# Minibinder mutants against a Flavobacteriaceae guanylate cyclase domain-containing protein

The target is a guanylate cyclase domain-containing protein from Flavobacteriaceae.

Target sequence: MNDISKIVELVEDYLLGDNSFPVRIREKREIKQDEFEILKKGIEKLCDYYKEEDFIPKRIALCFVDISNFFFVPNLSYSESEIERFEDYGIALSELGNKLFSKQSIR

Starting minibinder sequence: SVALQREAQELLEYVESLGVPDSYNLVVVQFGKFDANFKDEAGDILARDDLSDAEKDAAVADADKKYFNSKIRYAKKIIARIKNQ

Structure prediction before any mutation:
């Protein structure tokens, strides 16, 4: 079931929890590309759900505070290709955050 | 290095020239975060008492290169995003 509250929990689990991508990057734990794609699709569903709303729950907004800083880690002992992959994730999440917090009726 | 610093500055100026203020502001903010993160890392390196001065210099130079490379990659990705609209 694509219940909106389950989607919020999924996004929080990937972005804020003890098993989140920011924590995994710092602890050198695996981040699979398909997990990132699941996160992206979850956020896209939130964008659709909230597109006409002027307000976003604080728990969703908290996921996106300083998001790019968590994914830009040139100082960590990763390969250049992994550093670039994490940077791509940070940019994609920033774009989705901008979409989520923008009202779609701006045309 | 001076070459990487020049490239990052040129890319920043090019982003500005593309006329998308929100994207330019994003790059300016992210460059500032890279600068702050470099300063923090350099400070931590210089505070270590288990490294020689030469080891500290090499580690700071390596960090400097990594953060300039991050600036360059970020700016290039934002440029690509602007042009793909």
């Amino acid at each position: 079931m694509n219940d909106i509250s389950k989607i919020v929990e999924l996004v929080e689990d990937y972005l804020l929890g003890d098993n989140s991508f920011p924590v995994r990057i710092r602890e050198k734990r695996e981040i699979k590309q398909d997990e990132f794609e699941i996160l992206k699709k979850g956020i896209e569903k939130l964008c659709d759900y909230y597109k006409e709303e002027d307000f976003i729950p604080k728990r969703i907004a908290l996921c996106f505070v300083d998001i790019s800083n968590f994914f830009f880690v040139p100082n960590l002992s990763y390969s250049e290709s992994e550093i670039e992959r994490f940077e791509d994730y940070g940019i994609a999440l920033s774009e989705l955050g901008n979409k989520l917090f923008s009202k779609q009726s701006i045309r | 290095s001076v070459a990487l610093q020049r490239e990052a500055q040129e890319l920043l100026e090019y982003v500005e020239s593309l006329g998308v203020p929100d994207s330019y502001n994003l790059v300016v903010v992210q460059f500032g975060k890279f600068d702050a993160n470099f300063k923090d890392e350099a400070g931590d390196i210089l505070a270590r008492d288990d490294l020689s001065d030469a080891e500290k210099d090499a580690a700071v130079a390596d960090a400097d290169k990594k953060y300039f490379n991050s600036k360059i990659r970020y700016a290039k990705k934002i440029i690509a995003r602007i042009k793909n609209q």

All structures and outcomes here are computed predictions rather than measurements, and real binding may differ.

1. The double mutant K33G/R73E ranks far worse than the starting design. Originally, binder Lys33 on helix 2 forms a salt bridge with target Asp66, and binder Arg73 on helix 3 forms one with target Glu87 while resting against Glu84. The mutant cannot be placed reliably on the target. A glutamate facing these acidic residues would plausibly be repelled, and glycine can weaken a helix, but the effects of the two mutations cannot be separated.

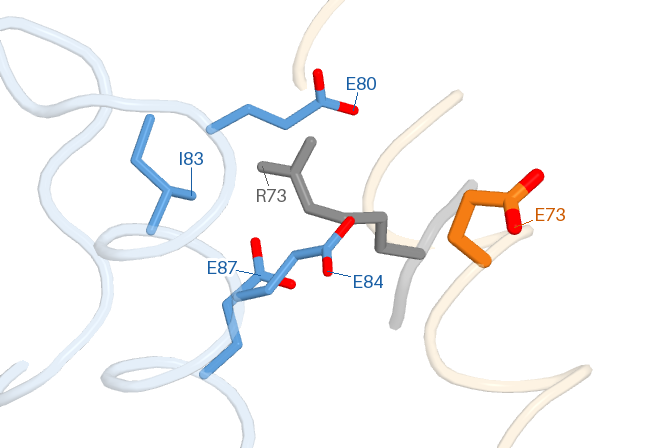
Close-up of R73E, with the old side chain in gray, the new one in orange, and target Glu80, Ile83, Glu84 and Glu87 in blue. Throughout, dashed lines are the polar contacts of just the one model drawn; the description keeps to bonds found in a majority of the models.

2. R81Y, on helix 3, is predicted to diminish binding relative to the starting design. Tyrosine still lies against target Glu95 but cannot form the arginine's salt bridge with it. Binder Leu26 gains contact with target Ser94 and Glu95, which apparently does not make up for the lost charge pair.

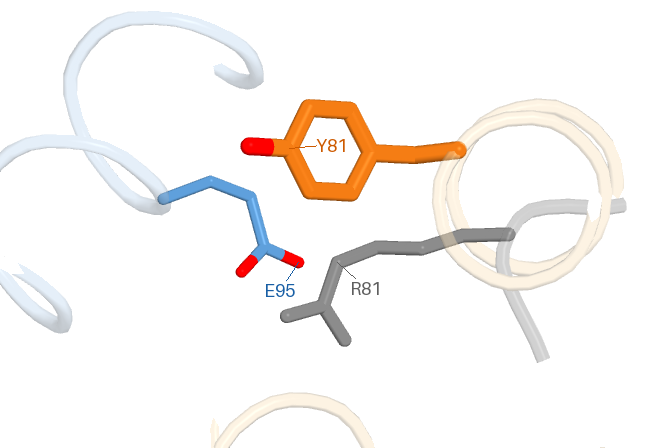
R81Y beside target Glu95.

3. With Q30N on helix 2, predicted affinity decreases sharply from that of the starting design. Binder Gln30 donates or accepts a hydrogen bond at target Ser68, whereas the mutant has no dependable binding geometry. Asparagine carries the same amide on a side chain one methylene shorter, so reach probably matters here.

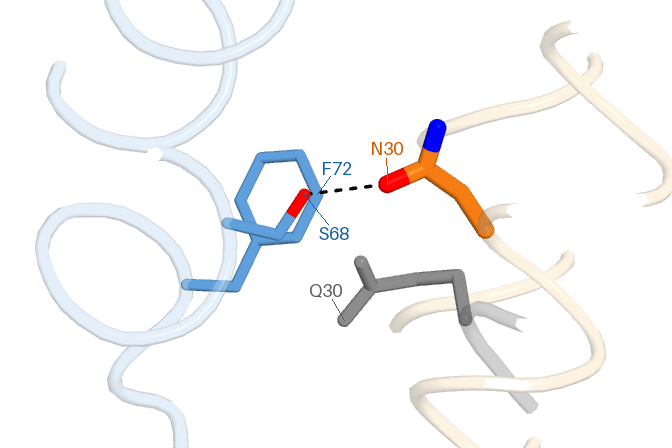
Q30N with target Ser68 and Phe72.

4. L26M, on helix 2, is predicted to boost binding. Leucine only grazes target Asn98, while methionine settles against Ser94, Glu95 and Asn98. Its longer, unbranched side chain probably follows the surface of this target helix more closely. Binder Gln30 also gains a hydrogen bond to target Asn69, and binder Lys33 adds packing against target Asp66. This mutant becomes the best design so far.

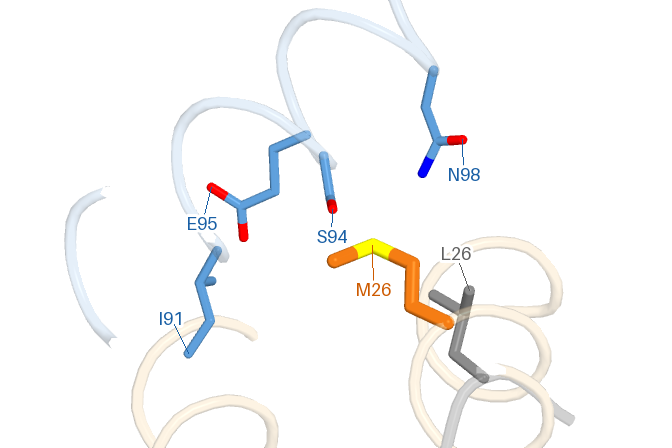
L26M with target Ile91, Ser94, Glu95 and Asn98.

5. Y74V, on helix 3, ranks worse than the best design so far. The ring of binder Tyr74 spans target Phe72 and Ile91, but valine contacts only Phe72. Although valine is hydrophobic, it seems too small to cover this nonpolar patch.

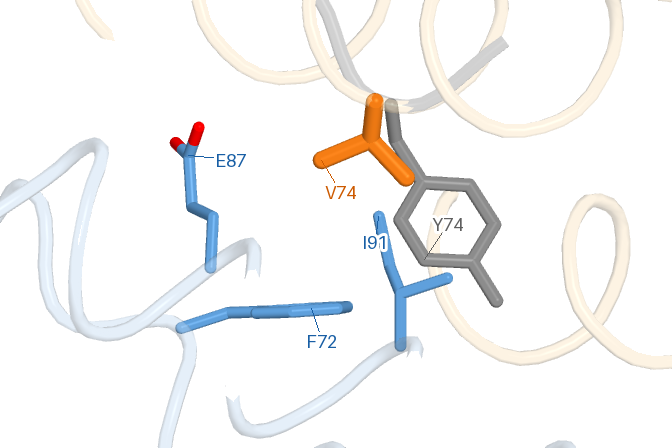
Y74V with target Phe72, Glu87 and Ile91.

6. Together, M26Q and F34L on helix 2 are predicted to destabilize the complex severely. Before the change, binder Met26 lies along target Ser94, Glu95 and Asn98, and binder Phe34 meets target Phe72. Afterwards the binder's position is too uncertain to assign contacts. The polar amide at position 26, the altered shape at position 34, or both could be responsible.

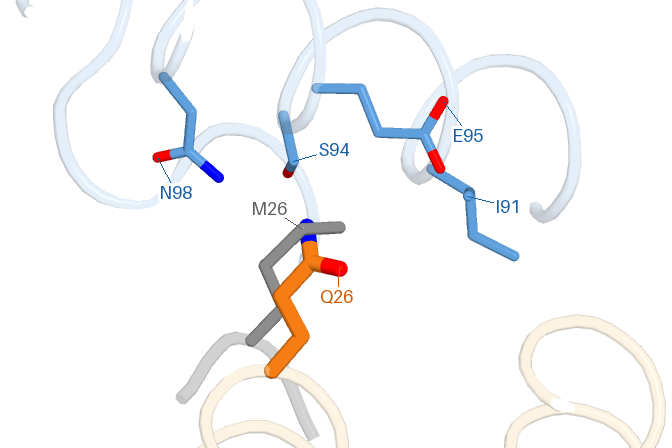
M26Q with target Ile91, Ser94, Glu95 and Asn98.

7. Predicted binding is reduced by Y74H. Histidine keeps the contact with target Ile91 and loses Phe72, the reverse of valine. Binder Gln30 also leaves target Phe72, while binder Met26, Ser70 and Lys77 gain packing against target Ile91, Phe72 and Glu84, respectively. The two replacements of binder Tyr74 suggest that this site prefers a large ring with a broad nonpolar face.

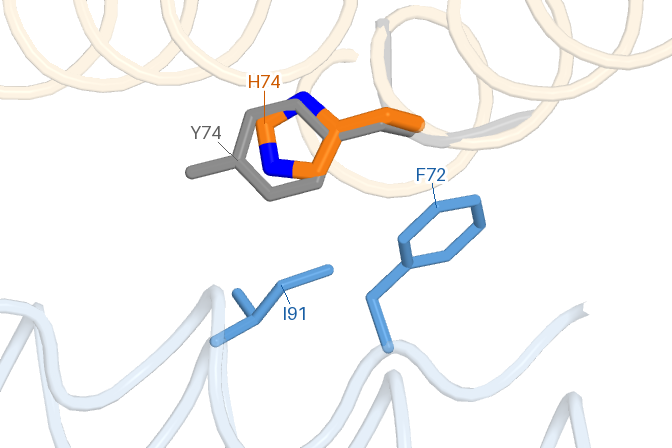
Y74H with target Phe72 and Ile91.

8. E41Q, on helix 2, leaves predicted binding essentially unchanged. Glutamate has only marginal contact with Asn75 in a target loop, and glutamine forms a hydrogen bond to it. Meanwhile binder Gln30 loses its hydrogen bond to target Ser68, so the gain and loss may cancel. The mutation is not carried forward.

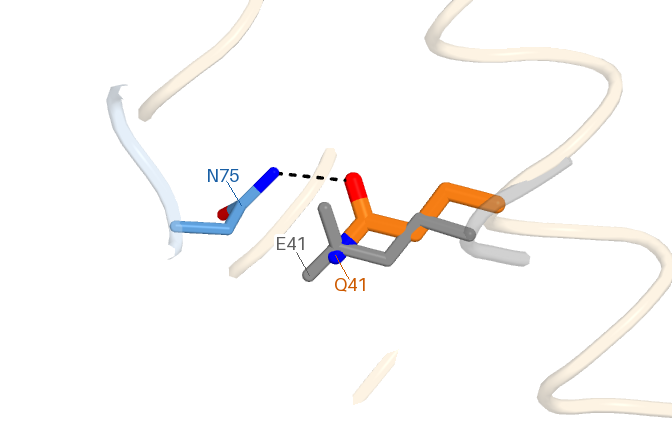
E41Q beside target Asn75.

9. With D22E and N37H on helix 2 and S70Y on helix 3, predicted affinity increases. Binder Glu22 reaches target Asn98 and Ile106, where aspartate only brushes Asn98. Binder His37 trades the asparagine's hydrogen bond to target Asn69 for contact with Phe72 and Pro74. Binder Ser70 just skims target Pro74, whereas tyrosine lies against target Phe72 and Glu80 and hydrogen-bonds to the latter. Elsewhere, binder Met26, Lys33 and Tyr67 newly engage target Ile91, Ser68 and Phe72, respectively, although binder Gln30 and Lys33 give up some contacts. Fuller coverage of the target's Phe72 loop is a plausible explanation, but no single mutation can be credited. All three are carried forward.

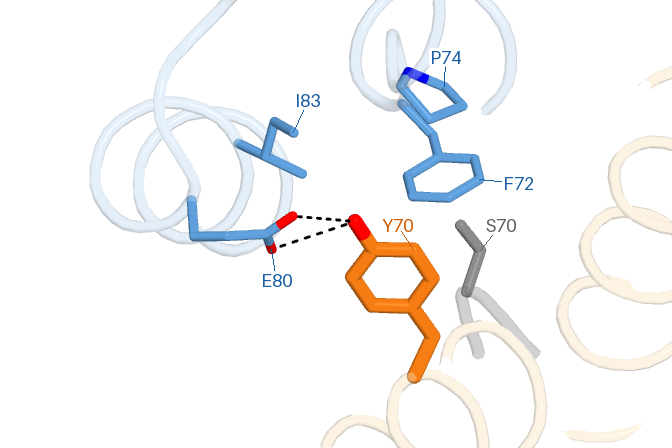
S70Y with target Phe72, Pro74, Glu80 and Ile83.

10. K77R, on helix 3, ranks far worse than the best design so far. Arginine retains the lysine's salt bridges to target Glu84, Glu87 and Asp88 and its contact with Ile91, and it adds packing against Asp88. Nearby, target Glu80 loses its hydrogen bond with binder Tyr70 and pairs with binder Arg73. These contacts do not explain so large a drop, although the bulkier guanidinium group may fit less comfortably.

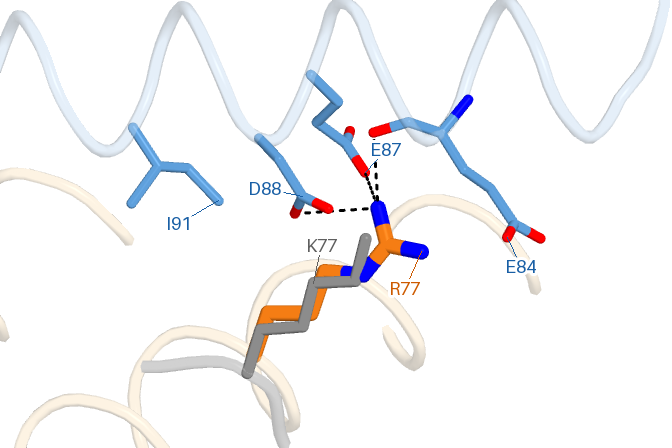
K77R with target Glu84, Glu87, Asp88 and Ile91.

11. K33V is predicted to stabilize the complex. Lysine forms a salt bridge with target Asp66, hydrogen-bonds to Ser68 and touches Asn69. Valine gives up the polar bonds, keeps Asn69 and adds target Phe72, while binder Glu22 loses contact with target Ile106. A compact hydrophobic group beside the phenyl ring seems to be worth more here than the charge pair. Val33 joins the best design so far.

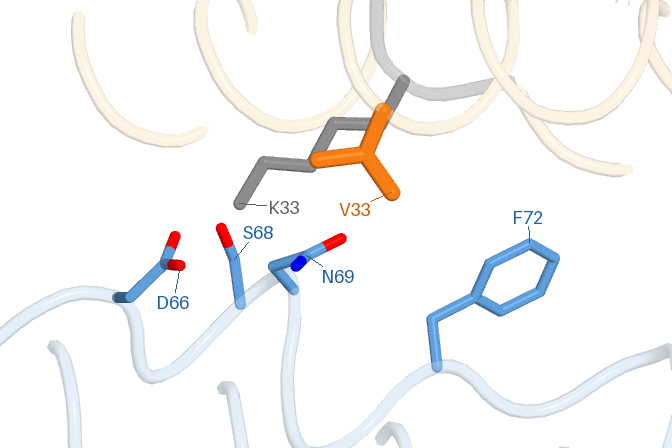
K33V with target Asp66, Ser68, Asn69 and Phe72.

12. V29L, on helix 2, ranks about the same as the best design so far. Both side chains make only glancing contact with target Ser68, so the extra carbon appears to find nothing useful to cover. The binder keeps Val29.

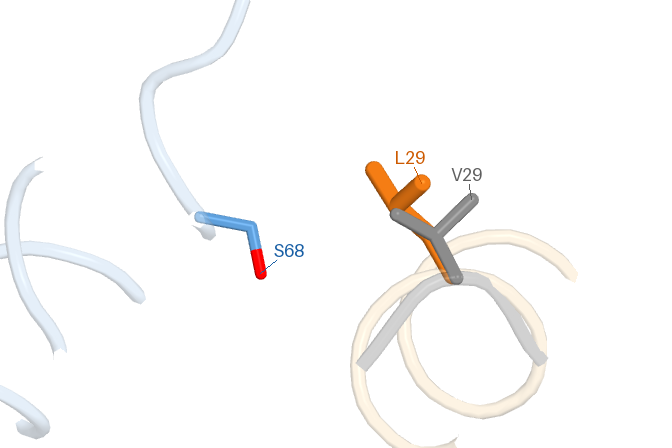
V29L beside target Ser68.

13. Combining E22D with R73F is predicted to diminish binding. Binder Asp22 maintains the contact with target Asn98. Binder Arg73 has salt bridges to target Glu84 and Glu87, whereas phenylalanine finds no lasting partner. Binder Tyr74 and Lys77 also lose interactions with target Glu87, although binder Gln30 gains a hydrogen bond to it and engages target Ser68 more closely. Removing a positive charge from this acidic surface is the likelier cause, but this mutant does not isolate it.

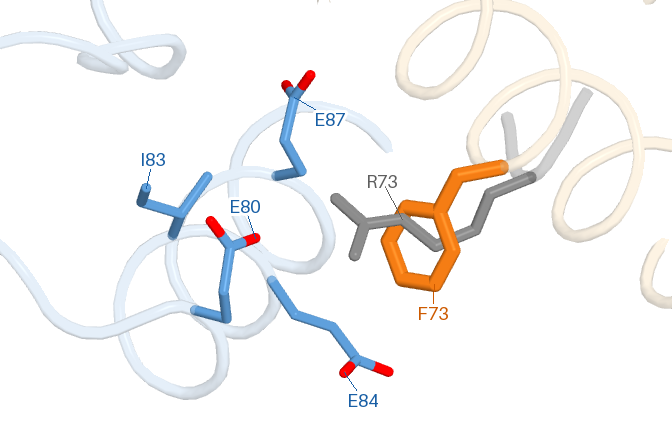
R73F with target Glu80, Ile83, Glu84 and Glu87.

14. When F34W and H37I are made together on helix 2, predicted affinity decreases. Both positions keep their partners: target Phe72 for binder residue 34, and target Phe72 and Pro74 for residue 37. However, binder Gln30 loses its hydrogen bond to target Ser68, and binder Val33 parts from target Phe72. Binder Tyr70 gains contact with target Ile83, and binder Arg73 a salt bridge with target Glu80. The new side chains may shift how helix 2 sits against the loop.

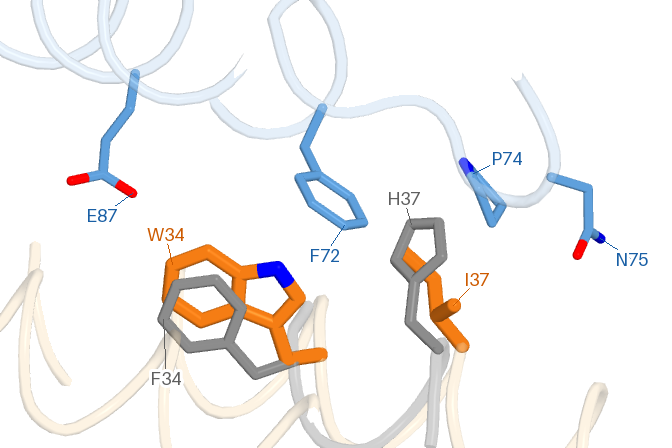
H37I and F34W with target Phe72, Pro74, Asn75 and Glu87.

15. The pair E22P and V60I produces no appreciable change in predicted binding. Proline at binder position 22 touches target Asn98 as glutamate does, suggesting that a negative charge is not needed there. Position 60, on helix 3, has no consistent contact with the target as either valine or isoleucine. Neither mutation is kept.

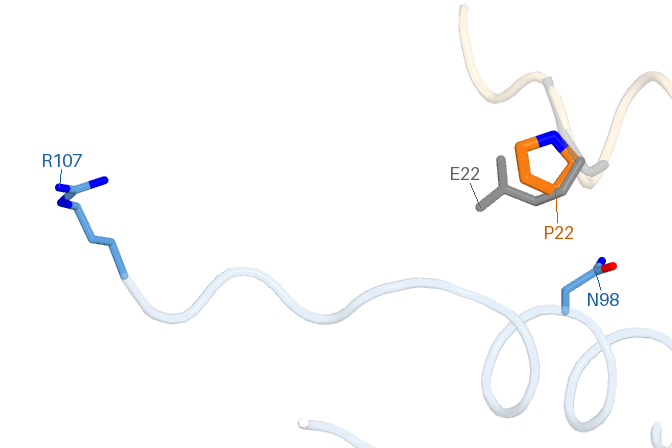
E22P with target Asn98 and Arg107.

16. I78V with R81F, both on helix 3, is predicted to destabilize the complex greatly. Binder Ile78 and Arg81 both rest on target Ile91, and the arginine forms a salt bridge with target Glu95. Neither replacement reaches Ile91: valine scarcely meets Glu95, and phenylalanine lies against it with no charge to offer. Binder Ser23 gains a hydrogen bond to target Glu95, but binder Val33 loses target Phe72 and binder Lys77 loses its salt bridge to target Glu87. Lost hydrophobic cover and lost charge pairing probably both contribute.

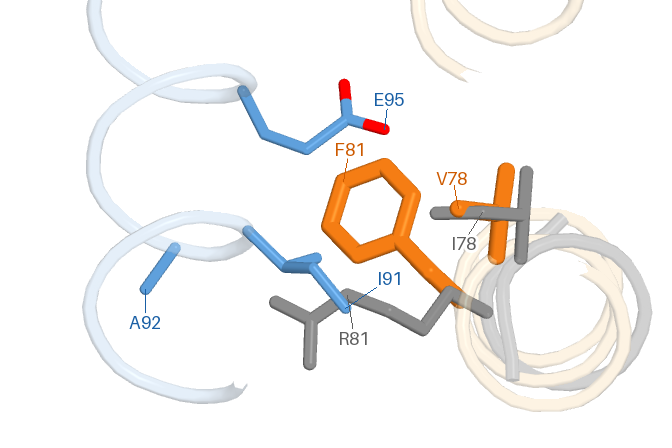
R81F and I78V with target Ile91, Ala92 and Glu95.

17. With F31Y and F34I on helix 2, predicted binding is improved. Binder residue 31 makes no persistent target contact in either form, and Ile34 meets target Phe72 as the phenylalanine does. Binder Gln30 gains a hydrogen bond to target Glu87, which loses its salt bridge with binder Lys77, and binder Tyr70 now touches target Pro74. The smaller isoleucine may let its neighbors settle more favorably, though an indirect effect of Tyr31 cannot be excluded. Both mutations enter the best design so far.

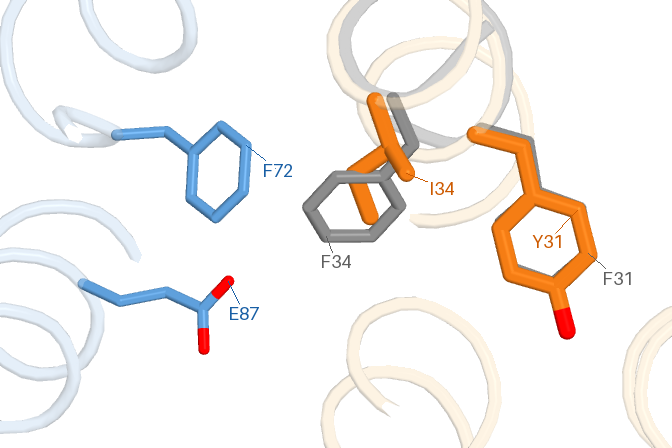
F34I and F31Y with target Phe72 and Glu87.

18. For E22D with S23G, both on helix 2, predicted binding is effectively unchanged. Aspartate preserves the glutamate's contact with target Asn98, and neither serine nor glycine at binder position 23 reliably engages the target. This end of the helix appears tolerant, and the mutations are not carried forward.

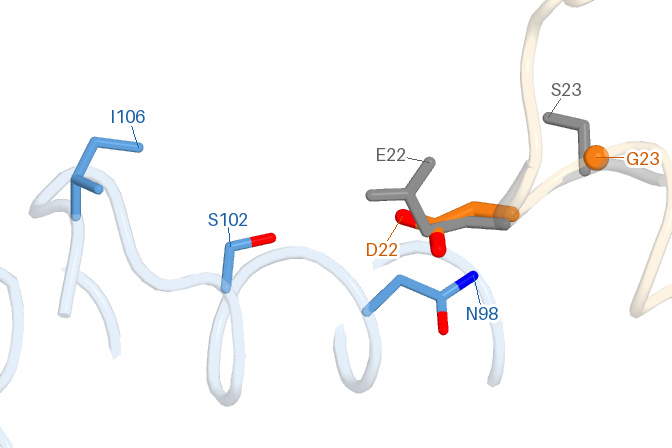
E22D and S23G with target Asn98, Ser102 and Ile106.

19. The triple mutant V29Y/H37Q/R81F ranks far worse than the best design so far. Binder Tyr29 hydrogen-bonds to target Asp66, where valine only grazes Ser68. Binder Gln37 keeps the histidine's contacts with target Phe72 and Pro74 and adds a hydrogen bond to Asn75. Binder Phe81 still touches target Glu95 but lacks the arginine's salt bridge to it and contact with Ile91. Binder Gln30 and Val33 also lose target Glu87 and Phe72, respectively. Every mutant that replaces Arg81 ranks worse, which makes R81F a likely contributor, although the other mutations may share the blame.

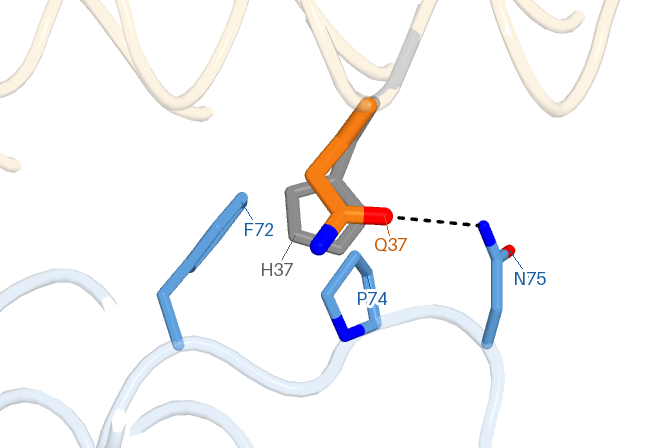
H37Q with target Phe72, Pro74 and Asn75.

The best design overall is mutant 17, which carries D22E, L26M, F31Y, K33V, F34I, N37H and S70Y. It ranks far better than the starting design, and its interface is predicted with confidence.

Final minibinder sequence: SVALQREAQELLEYVESLGVPESYNMVVVQYGVIDAHFKDEAGDILARDDLSDAEKDAAVADADKKYFNYKIRYAKKIIARIKNQ

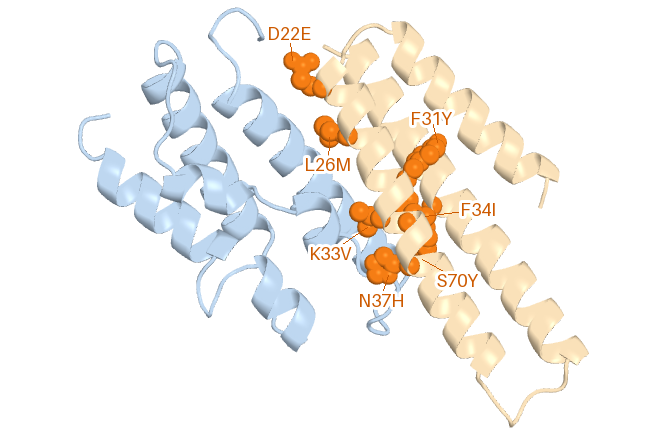
The whole final complex, with the target in pale blue, the binder in pale orange, and side chains that differ from the starting design as orange spheres.

The predictions favor positive charges along binder helix 3, facing the target's acidic helix. Binder Arg73 pairs with target Glu84 and Glu87, Lys77 with target Glu84 and Asp88, and Arg81 with target Glu95. Mutants with acidic or aromatic residues in place of these arginines rank worse. Charge alone is not sufficient, since position 77 strongly prefers lysine to arginine.

They also favor covering the target's nonpolar residues. Target Ile91 is surrounded by binder Met26, Tyr74, Ile78, Lys77 and Arg81, with methionine preferred over leucine at 26 and tyrosine over valine or histidine at 74. The target loop bearing Phe72 and Pro74 is met by compact hydrophobic side chains at binder positions 33 and 34 and by the rings of binder His37, Tyr67 and Tyr70. Among the retained mutations facing this loop, only K33V is tested alone. Binder position 30 appears to need the reach of glutamine, which hydrogen-bonds to target Ser68 and Glu87.

Modest changes at binder positions 22, 23, 29, 41 and 60 make little predicted difference. The changes to avoid are shortening binder Gln30, shrinking the side chains over target Ile91, and giving up the arginine salt bridges of helix 3, even when new hydrogen bonds appear at the edge of the interface.